Designing a nanobody against a clostridial DUF2325 domain-containing protein

The target, a DUF2325 domain-containing protein from Clostridia: MSVVIIGGLDRMNSHYKNICKKHGCKSKVFTQPPANFQNQIGNPDLIVVFTKTVAHKMLDVATLKAQRTGTAIKYCHSSSSGALDEVLSEHLAC

The starting nanobody, numbered sequentially along its chain: DVQLQASGGGSVQAGGSLRLSCVASQNIFGITQIGWYRQVPGSQRERVALIVGRDTDFAGSVEGRFTISRDNAKNSIYLQMNNLKPEDSAVYYCRALFGQEYWGQGTQVTVSS

Structure prediction before any mutation:
Amino acid sequence: MSVVIIGGLDRMNSHYKNICKKHGCKSKVFTQPPANFQNQIGNPDLIVVFTKTVAHKMLDVATLKAQRTGTAIKYCHSSSSGALDEVLSEHLAC
Amino acid sequence: DVQLQASGGGSVQAGGSLRLSCVASQNIFGITQIGWYRQVPGSQRERVALIVGRDTDFAGSVEGRFTISRDNAKNSIYLQMNNLKPEDSAVYYCRALFGQEYWGQGTQVTVSS
Repeated sequence: MSVVIIGGLDRMNSHYKNICKKHGCKSKVFTQPPANFQNQIGNPDLIVVFTKTVAHKMLDVATLKAQRTGTAIKYCHSSSSGALDEVLSEHLAC
Repeated sequence: DVQLQASGGGSVQAGGSLRLSCVASQNIFGITQIGWYRQVPGSQRERVALIVGRDTDFAGSVEGRFTISRDNAKNSIYLQMNNLKPEDSAVYYCRALFGQEYWGQGTQVTVSS
């Protein structure tokens, strides 16, 4: 399963990736908006958005992408390791 | 396409409260990003409060004073604005992302000191 994470803290990048790996997921992490984000987001199985720390232009791109393609999207207020772990656990339990 | 109509603006004294309403022309149940922006003359529109999925997001300047809610049965969202300050004076717009961006007409909020 592939997961795209947007927002969060730069210093947490490796922690986010390790949590995804723990759940058997491949991940891409965008803590800051890259050039050409619309193309770089790709077609993941899940998008996780850390709403408190995300640049709003990335938020809009992610929301519209999910709507247009039916990609699952989860919005998470906290950007902590525990919050990500909970979101992934809840999604995969389905 | 989605049409949005904002209402509830008006004039109040500092410390007062107002409740803004935004009514959509169709069912909003599936709209995962919807909320309020505001604009003062000569400035860009700024985010005030959003519903994003089951989460809410507030500008730091209004956090703790404003709340946002959704009533899917009435195809409406609401912005409850408490402890209003003169700095909150602006035209308030509701906005929805549903395949594309939709804006309502603005409603004026004026807070006198």

Every structure and binding effect described here is computed rather than measured.

What happens if the nanobody takes histidine in place of Arg95, isoleucine in place of Leu97 and glutamine in place of Phe98, all in CDR3? Arg95 forms a salt bridge with target Asp60, and Phe98 grazes target Gln67. Leu97 lies against the target's helical Asp60, Thr63 and Leu64, its backbone hydrogen-bonded to Gln67.

Prediction: The modelled interaction gets much weaker, and no reliable binding arrangement emerges. This step cannot apportion the blame among the three replacements.

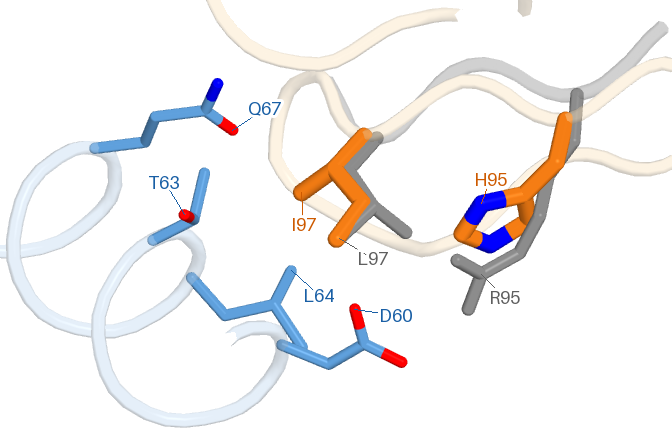
Isoleucine at 97 and histidine at 95 with target Asp60, Thr63, Leu64 and Gln67, showing old side chains in gray, new ones in orange and target residues in blue. Here and below, any dashes link polar atoms that lie close in one sampled model; only those that persist from model to model count as bonds in the text.

What about isoleucine in place of the starting design's Leu97 alone, against that same helix?

Prediction: This is enough to make the modelled interaction far weaker and the docking uncertain. Isoleucine is just as hydrophobic but branches nearer the backbone, so shape probably matters.

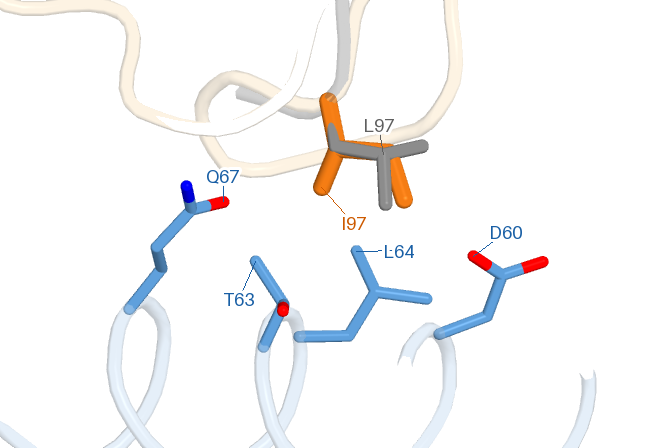
Isoleucine in place of Leu97, with target Asp60, Thr63, Leu64 and Gln67.

How does lysine fare in place of Leu97, whose target neighbours include the acidic Asp60?

Prediction: The modelled interaction weakens sharply, with no dependable placement. A possible charge pairing apparently cannot make up for leucine's packing.

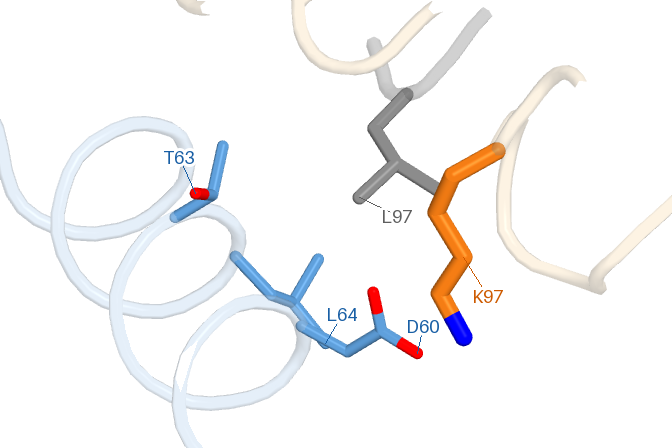
Lysine in place of Leu97, with target Asp60, Thr63 and Leu64.

And methionine in place of Leu97, beside target Thr63 and Leu64?

Prediction: Again the modelled interaction is much weaker and the docking unresolved. Even a flexible hydrophobic chain falls short, suggesting that the site favors leucine's particular shape.

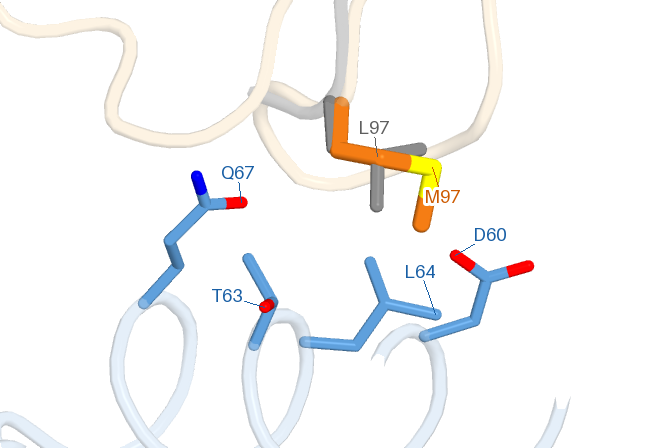
Methionine in place of Leu97, with target Asp60, Thr63, Leu64 and Gln67.

What does isoleucine do in place of Gly53, a CDR2 residue that just brushes Tyr75 on a target strand?

Prediction: A far weaker modelled interaction results, without a trustworthy arrangement. So faint a contact does not explain it, but the loop may need glycine's small size or backbone freedom.

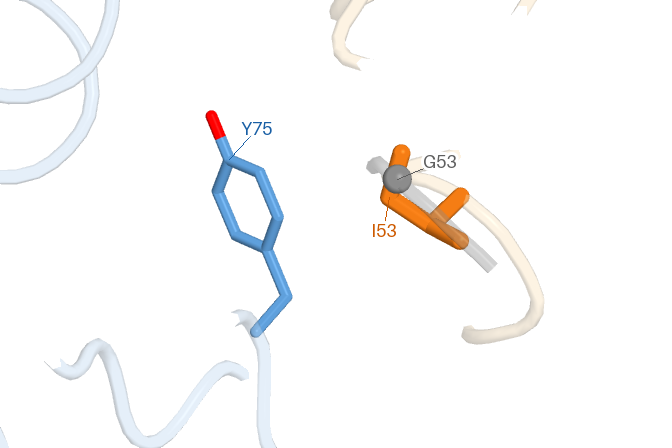
Isoleucine in place of Gly53, with target Tyr75.

What if lysine goes in place of Thr56, also in CDR2 and only just within reach of target His77?

Prediction: The modelled interaction is essentially unchanged. The lysine finds no lasting partner, so this position probably lies at the margin. The starting design remains the running best.

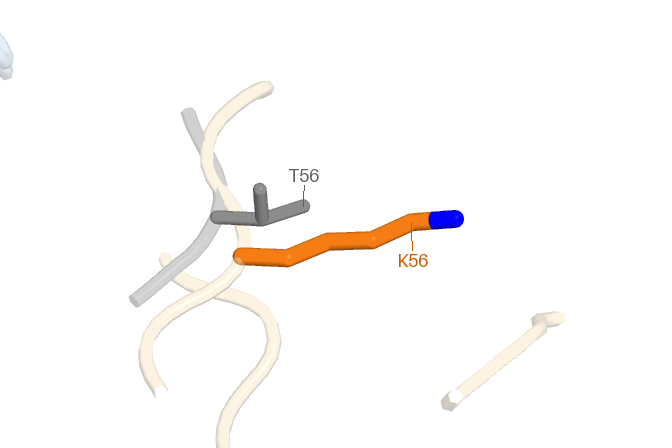
Lysine in place of Thr56, with no target residue near enough to draw.

What comes of proline in place of CDR3's Gly99, whose backbone hydrogen-bonds to target Gln67 and Arg68?

Prediction: The modelled interaction becomes much weaker, and the nanobody cannot be placed with confidence. Proline restricts the backbone and lacks an amide hydrogen, either of which could disturb those bonds.

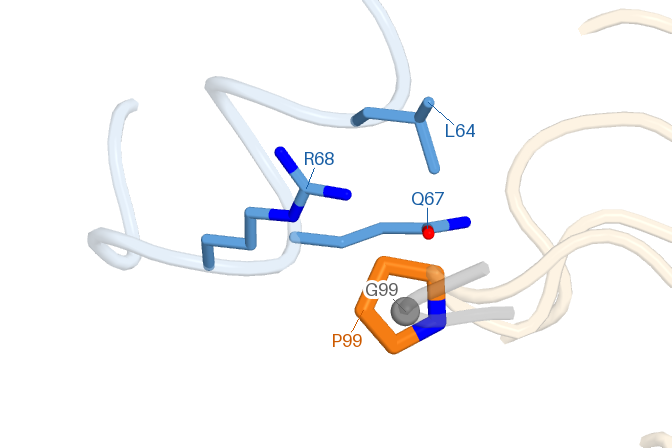
Proline in place of Gly99, overlaid on the earlier design's pose, with target Leu64, Gln67 and Arg68.

How about asparagine in place of the nanobody's Arg95, the salt-bridge partner of target Asp60?

Prediction: Much weaker is the modelled interaction, with no convincing complex. Asparagine is short and neutral, so the loss of the charge pair is the likely cause.

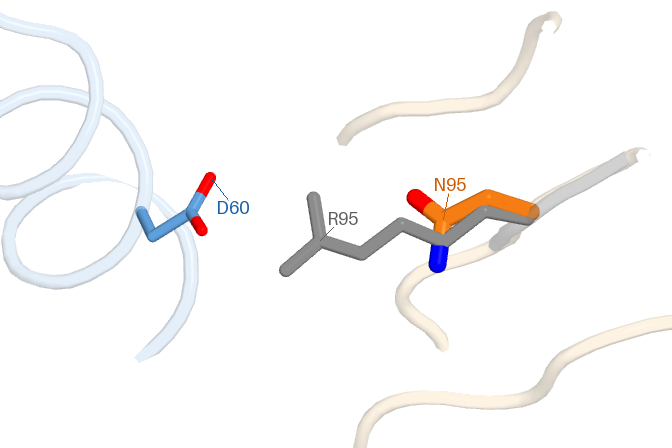
Asparagine in place of Arg95, overlaid on the earlier design's pose, with target Asp60.

What follows from isoleucine in place of Thr32, which sits in CDR1 and skims target Thr63, Gln67 and Tyr75?

Prediction: The modelled interaction gets weaker and the docking becomes doubtful. Threonine's hydroxyl or smaller size may suit these largely polar neighbours, though such light contacts leave the reason open.

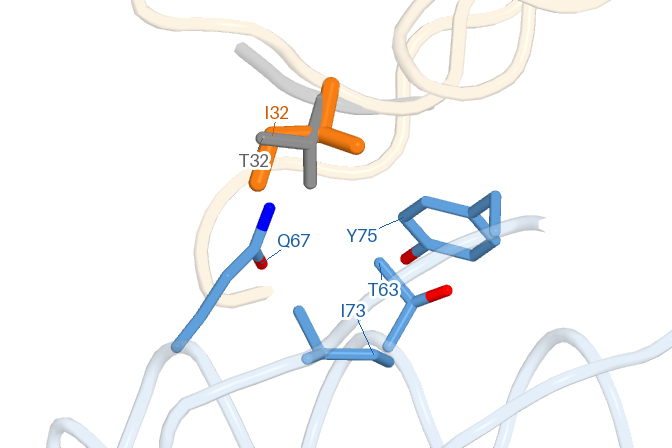
Isoleucine in place of Thr32, with target Thr63, Gln67, Ile73 and Tyr75.

What happens with glutamate in place of CDR2's Asp57, which hardly reaches Thr51 and Lys52 in a target loop?

Prediction: The modelled interaction gets stronger, and this design becomes the running best. Glu57 hydrogen-bonds to target Thr51 and His77 and rests against both, while the nanobody's Asp55 stops packing on His77. One extra methylene probably brings the same charge within reach of its partners.

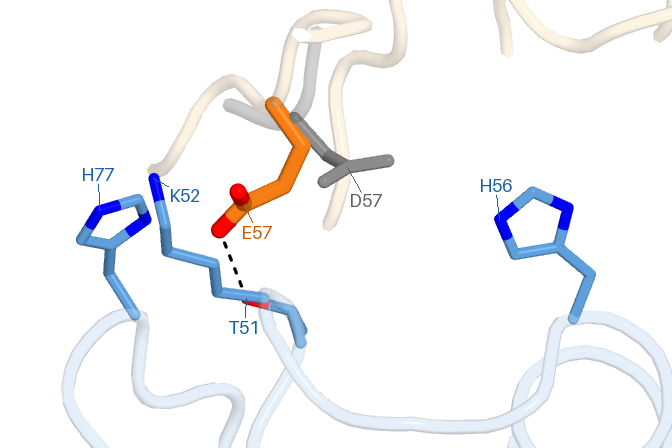
Glutamate in place of Asp57, with target Thr51, Lys52, His56 and His77.

With Glu57 kept, what of threonine in place of Gln33, methionine in place of Arg95 and tyrosine in place of Phe98? Gln33, in CDR1, lies against target Leu59 and Thr63 and hydrogen-bonds to Asp60 and Thr63. Arg95 pairs with target Asp60, and Phe98 brushes Gln67.

Prediction: The modelled interaction weakens greatly, leaving no credible arrangement. Replacing two polar partners of Asp60 is a plausible cause, though no replacement is isolated.

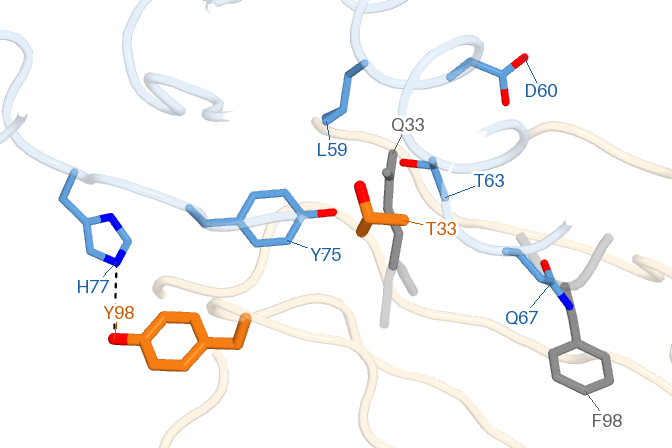
Threonine at 33 and tyrosine at 98, with target Leu59, Asp60, Thr63, Gln67, Tyr75 and His77.

What if CDR2 takes glutamate in place of Leu50, phenylalanine in place of Val52 and leucine in place of Asp55? Leu50 grazes target Leu59, and Val52 sits against target Thr51 and Tyr75. Asp55 now only skims target Tyr75, Cys76 and His77.

Prediction: The modelled interaction is far weaker and its geometry uncertain. A charge near Leu59 or crowding by the larger side chains could be responsible, but the effects cannot be separated.

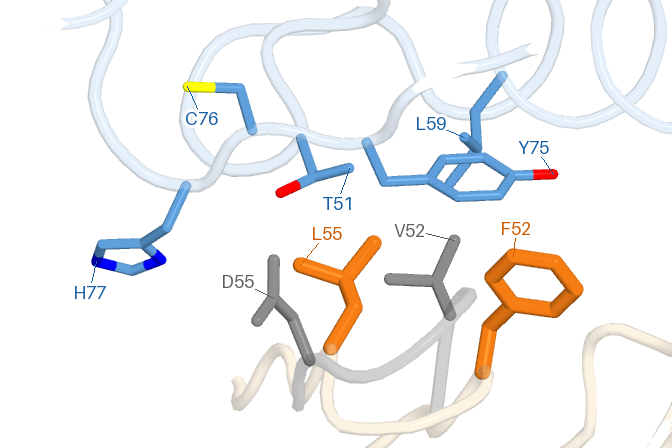
Phenylalanine at 52 and leucine at 55, overlaid on the earlier design's pose, with target Thr51, Leu59, Tyr75, Cys76 and His77.

How does tyrosine do in place of the nanobody's Glu57, which packs against and hydrogen-bonds to target Thr51 and His77?

Prediction: It leaves the modelled interaction much weaker. Tyr57 holds no consistent contact. Elsewhere, the nanobody's Tyr37 meets target His56, and Gly99 loses its backbone bond to target Arg68. A bulky ring apparently cannot stand in for the carboxylate, and the whole nanobody may shift.

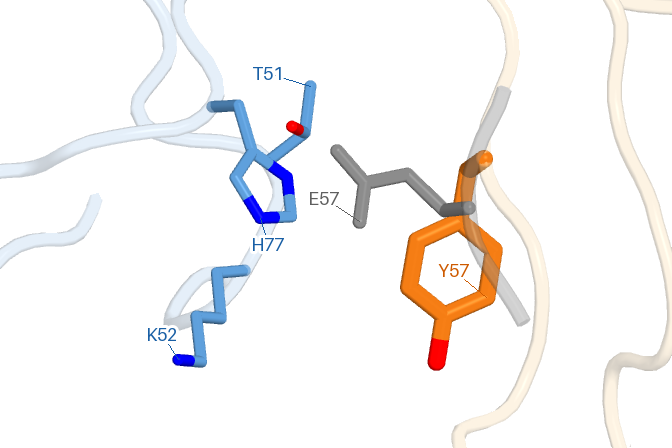
Tyrosine in place of Glu57, with target Thr51, Lys52 and His77.

Back on the Glu57 design, what about valine in place of Asp55, which lightly touches target Tyr75, Cys76 and His77?

Prediction: The modelled interaction gets much stronger, making this the running best. Val55 nestles against target Tyr75 and His77, while Glu57 gains packing on target Lys52 and a hydrogen bond to its backbone. A compact hydrophobic group probably suits the two rings better than an underused charge. The earlier leucine here came with other replacements, so its own effect is unknown.

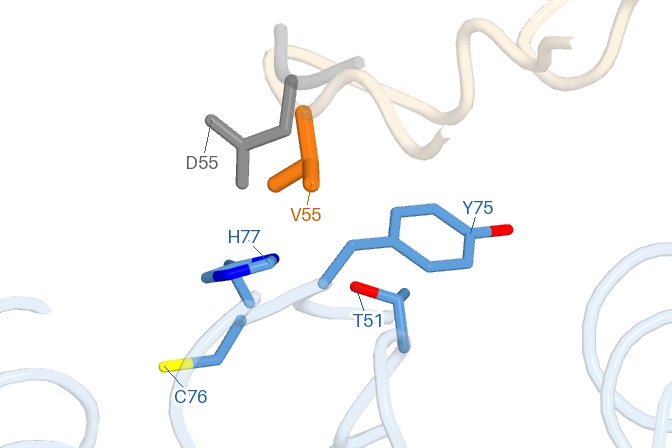
Valine in place of Asp55, with target Thr51, Tyr75, Cys76 and His77.

What does histidine do in place of the nanobody's Phe98, which has only glancing contact with target Gln67?

Prediction: The modelled interaction stays about the same, and the running best keeps phenylalanine. His98 meets Gln67 just as lightly, suggesting that neither ring contributes much.

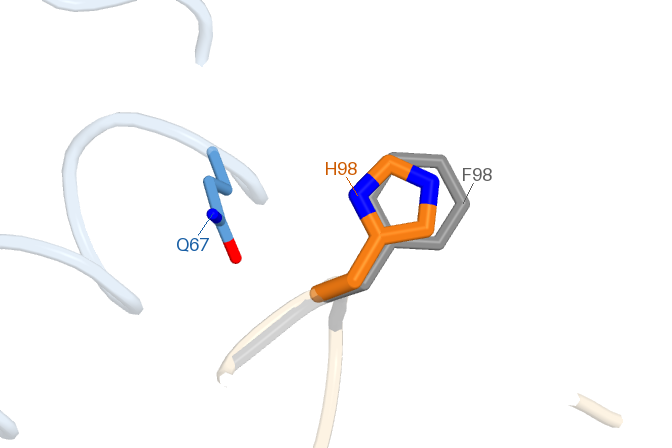
Histidine in place of Phe98, with target Gln67.

What results from isoleucine in place of Thr56, histidine in place of Phe98 and leucine in place of Gly99? Thr56 grazes target His77, Phe98 grazes target Gln67, and Gly99 makes backbone hydrogen bonds to Gln67 and Arg68.

Prediction: The modelled interaction gets stronger, and all three replacements join the running best. Ile56 and His98 remain marginal, whereas Leu99 keeps both backbone bonds and adds packing against Gln67 and Arg68. That packing is a plausible source of the gain, but Leu99 is never tested alone.

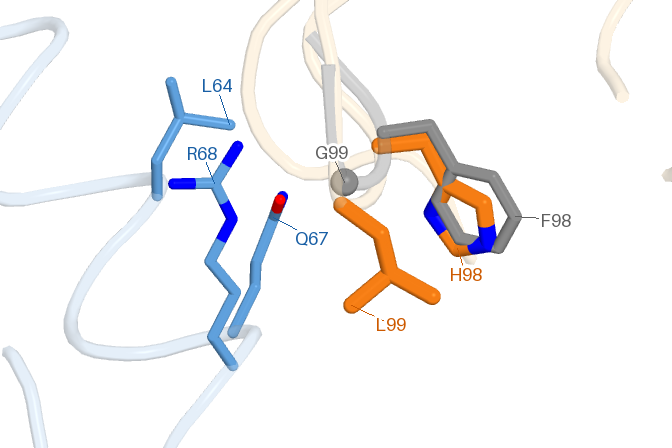
Leucine at 99 and histidine at 98, with target Leu64, Gln67 and Arg68.

This design is the best overall, carrying Val55, Ile56, Glu57, His98 and Leu99. Its interface is confidently modelled, and its predicted interaction is far stronger than that of the start.

Its sequence is: DVQLQASGGGSVQAGGSLRLSCVASQNIFGITQIGWYRQVPGSQRERVALIVGRVIEFAGSVEGRFTISRDNAKNSIYLQMNNLKPEDSAVYYCRALHLQEYWGQGTQVTVSS

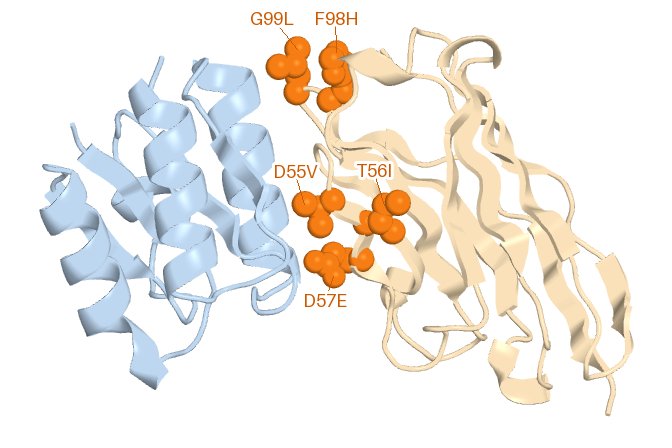
The whole final complex, with the target pale blue, the nanobody pale orange and side chains that differ from the start as orange spheres.

What, then, does this target want? Along its helix, the predictions favor a nanobody with arginine at 95 to pair with Asp60 and leucine at 97 to fit against Asp60, Thr63 and Leu64. Position 99 should preserve the backbone bonds to Gln67 and Arg68, and has room for leucine. The nanobody's polar Thr32, Gln33 and framework Arg47 add hydrogen bonds, to target Gln67, to Asp60 and Thr63, and to His56, respectively.

At the target's strand and loops, the predictions favor compact hydrophobic side chains, with Val52 against Thr51 and Tyr75, and Val55 against Tyr75, Cys76 and His77. Glutamate at 57 has the reach to engage Thr51, Lys52 and His77. Nanobody positions 56 and 98 look tolerant.

The predictions disfavor isoleucine, lysine or methionine at 97, asparagine at 95, proline at 99, tyrosine at 57, and isoleucine at 32 or 53.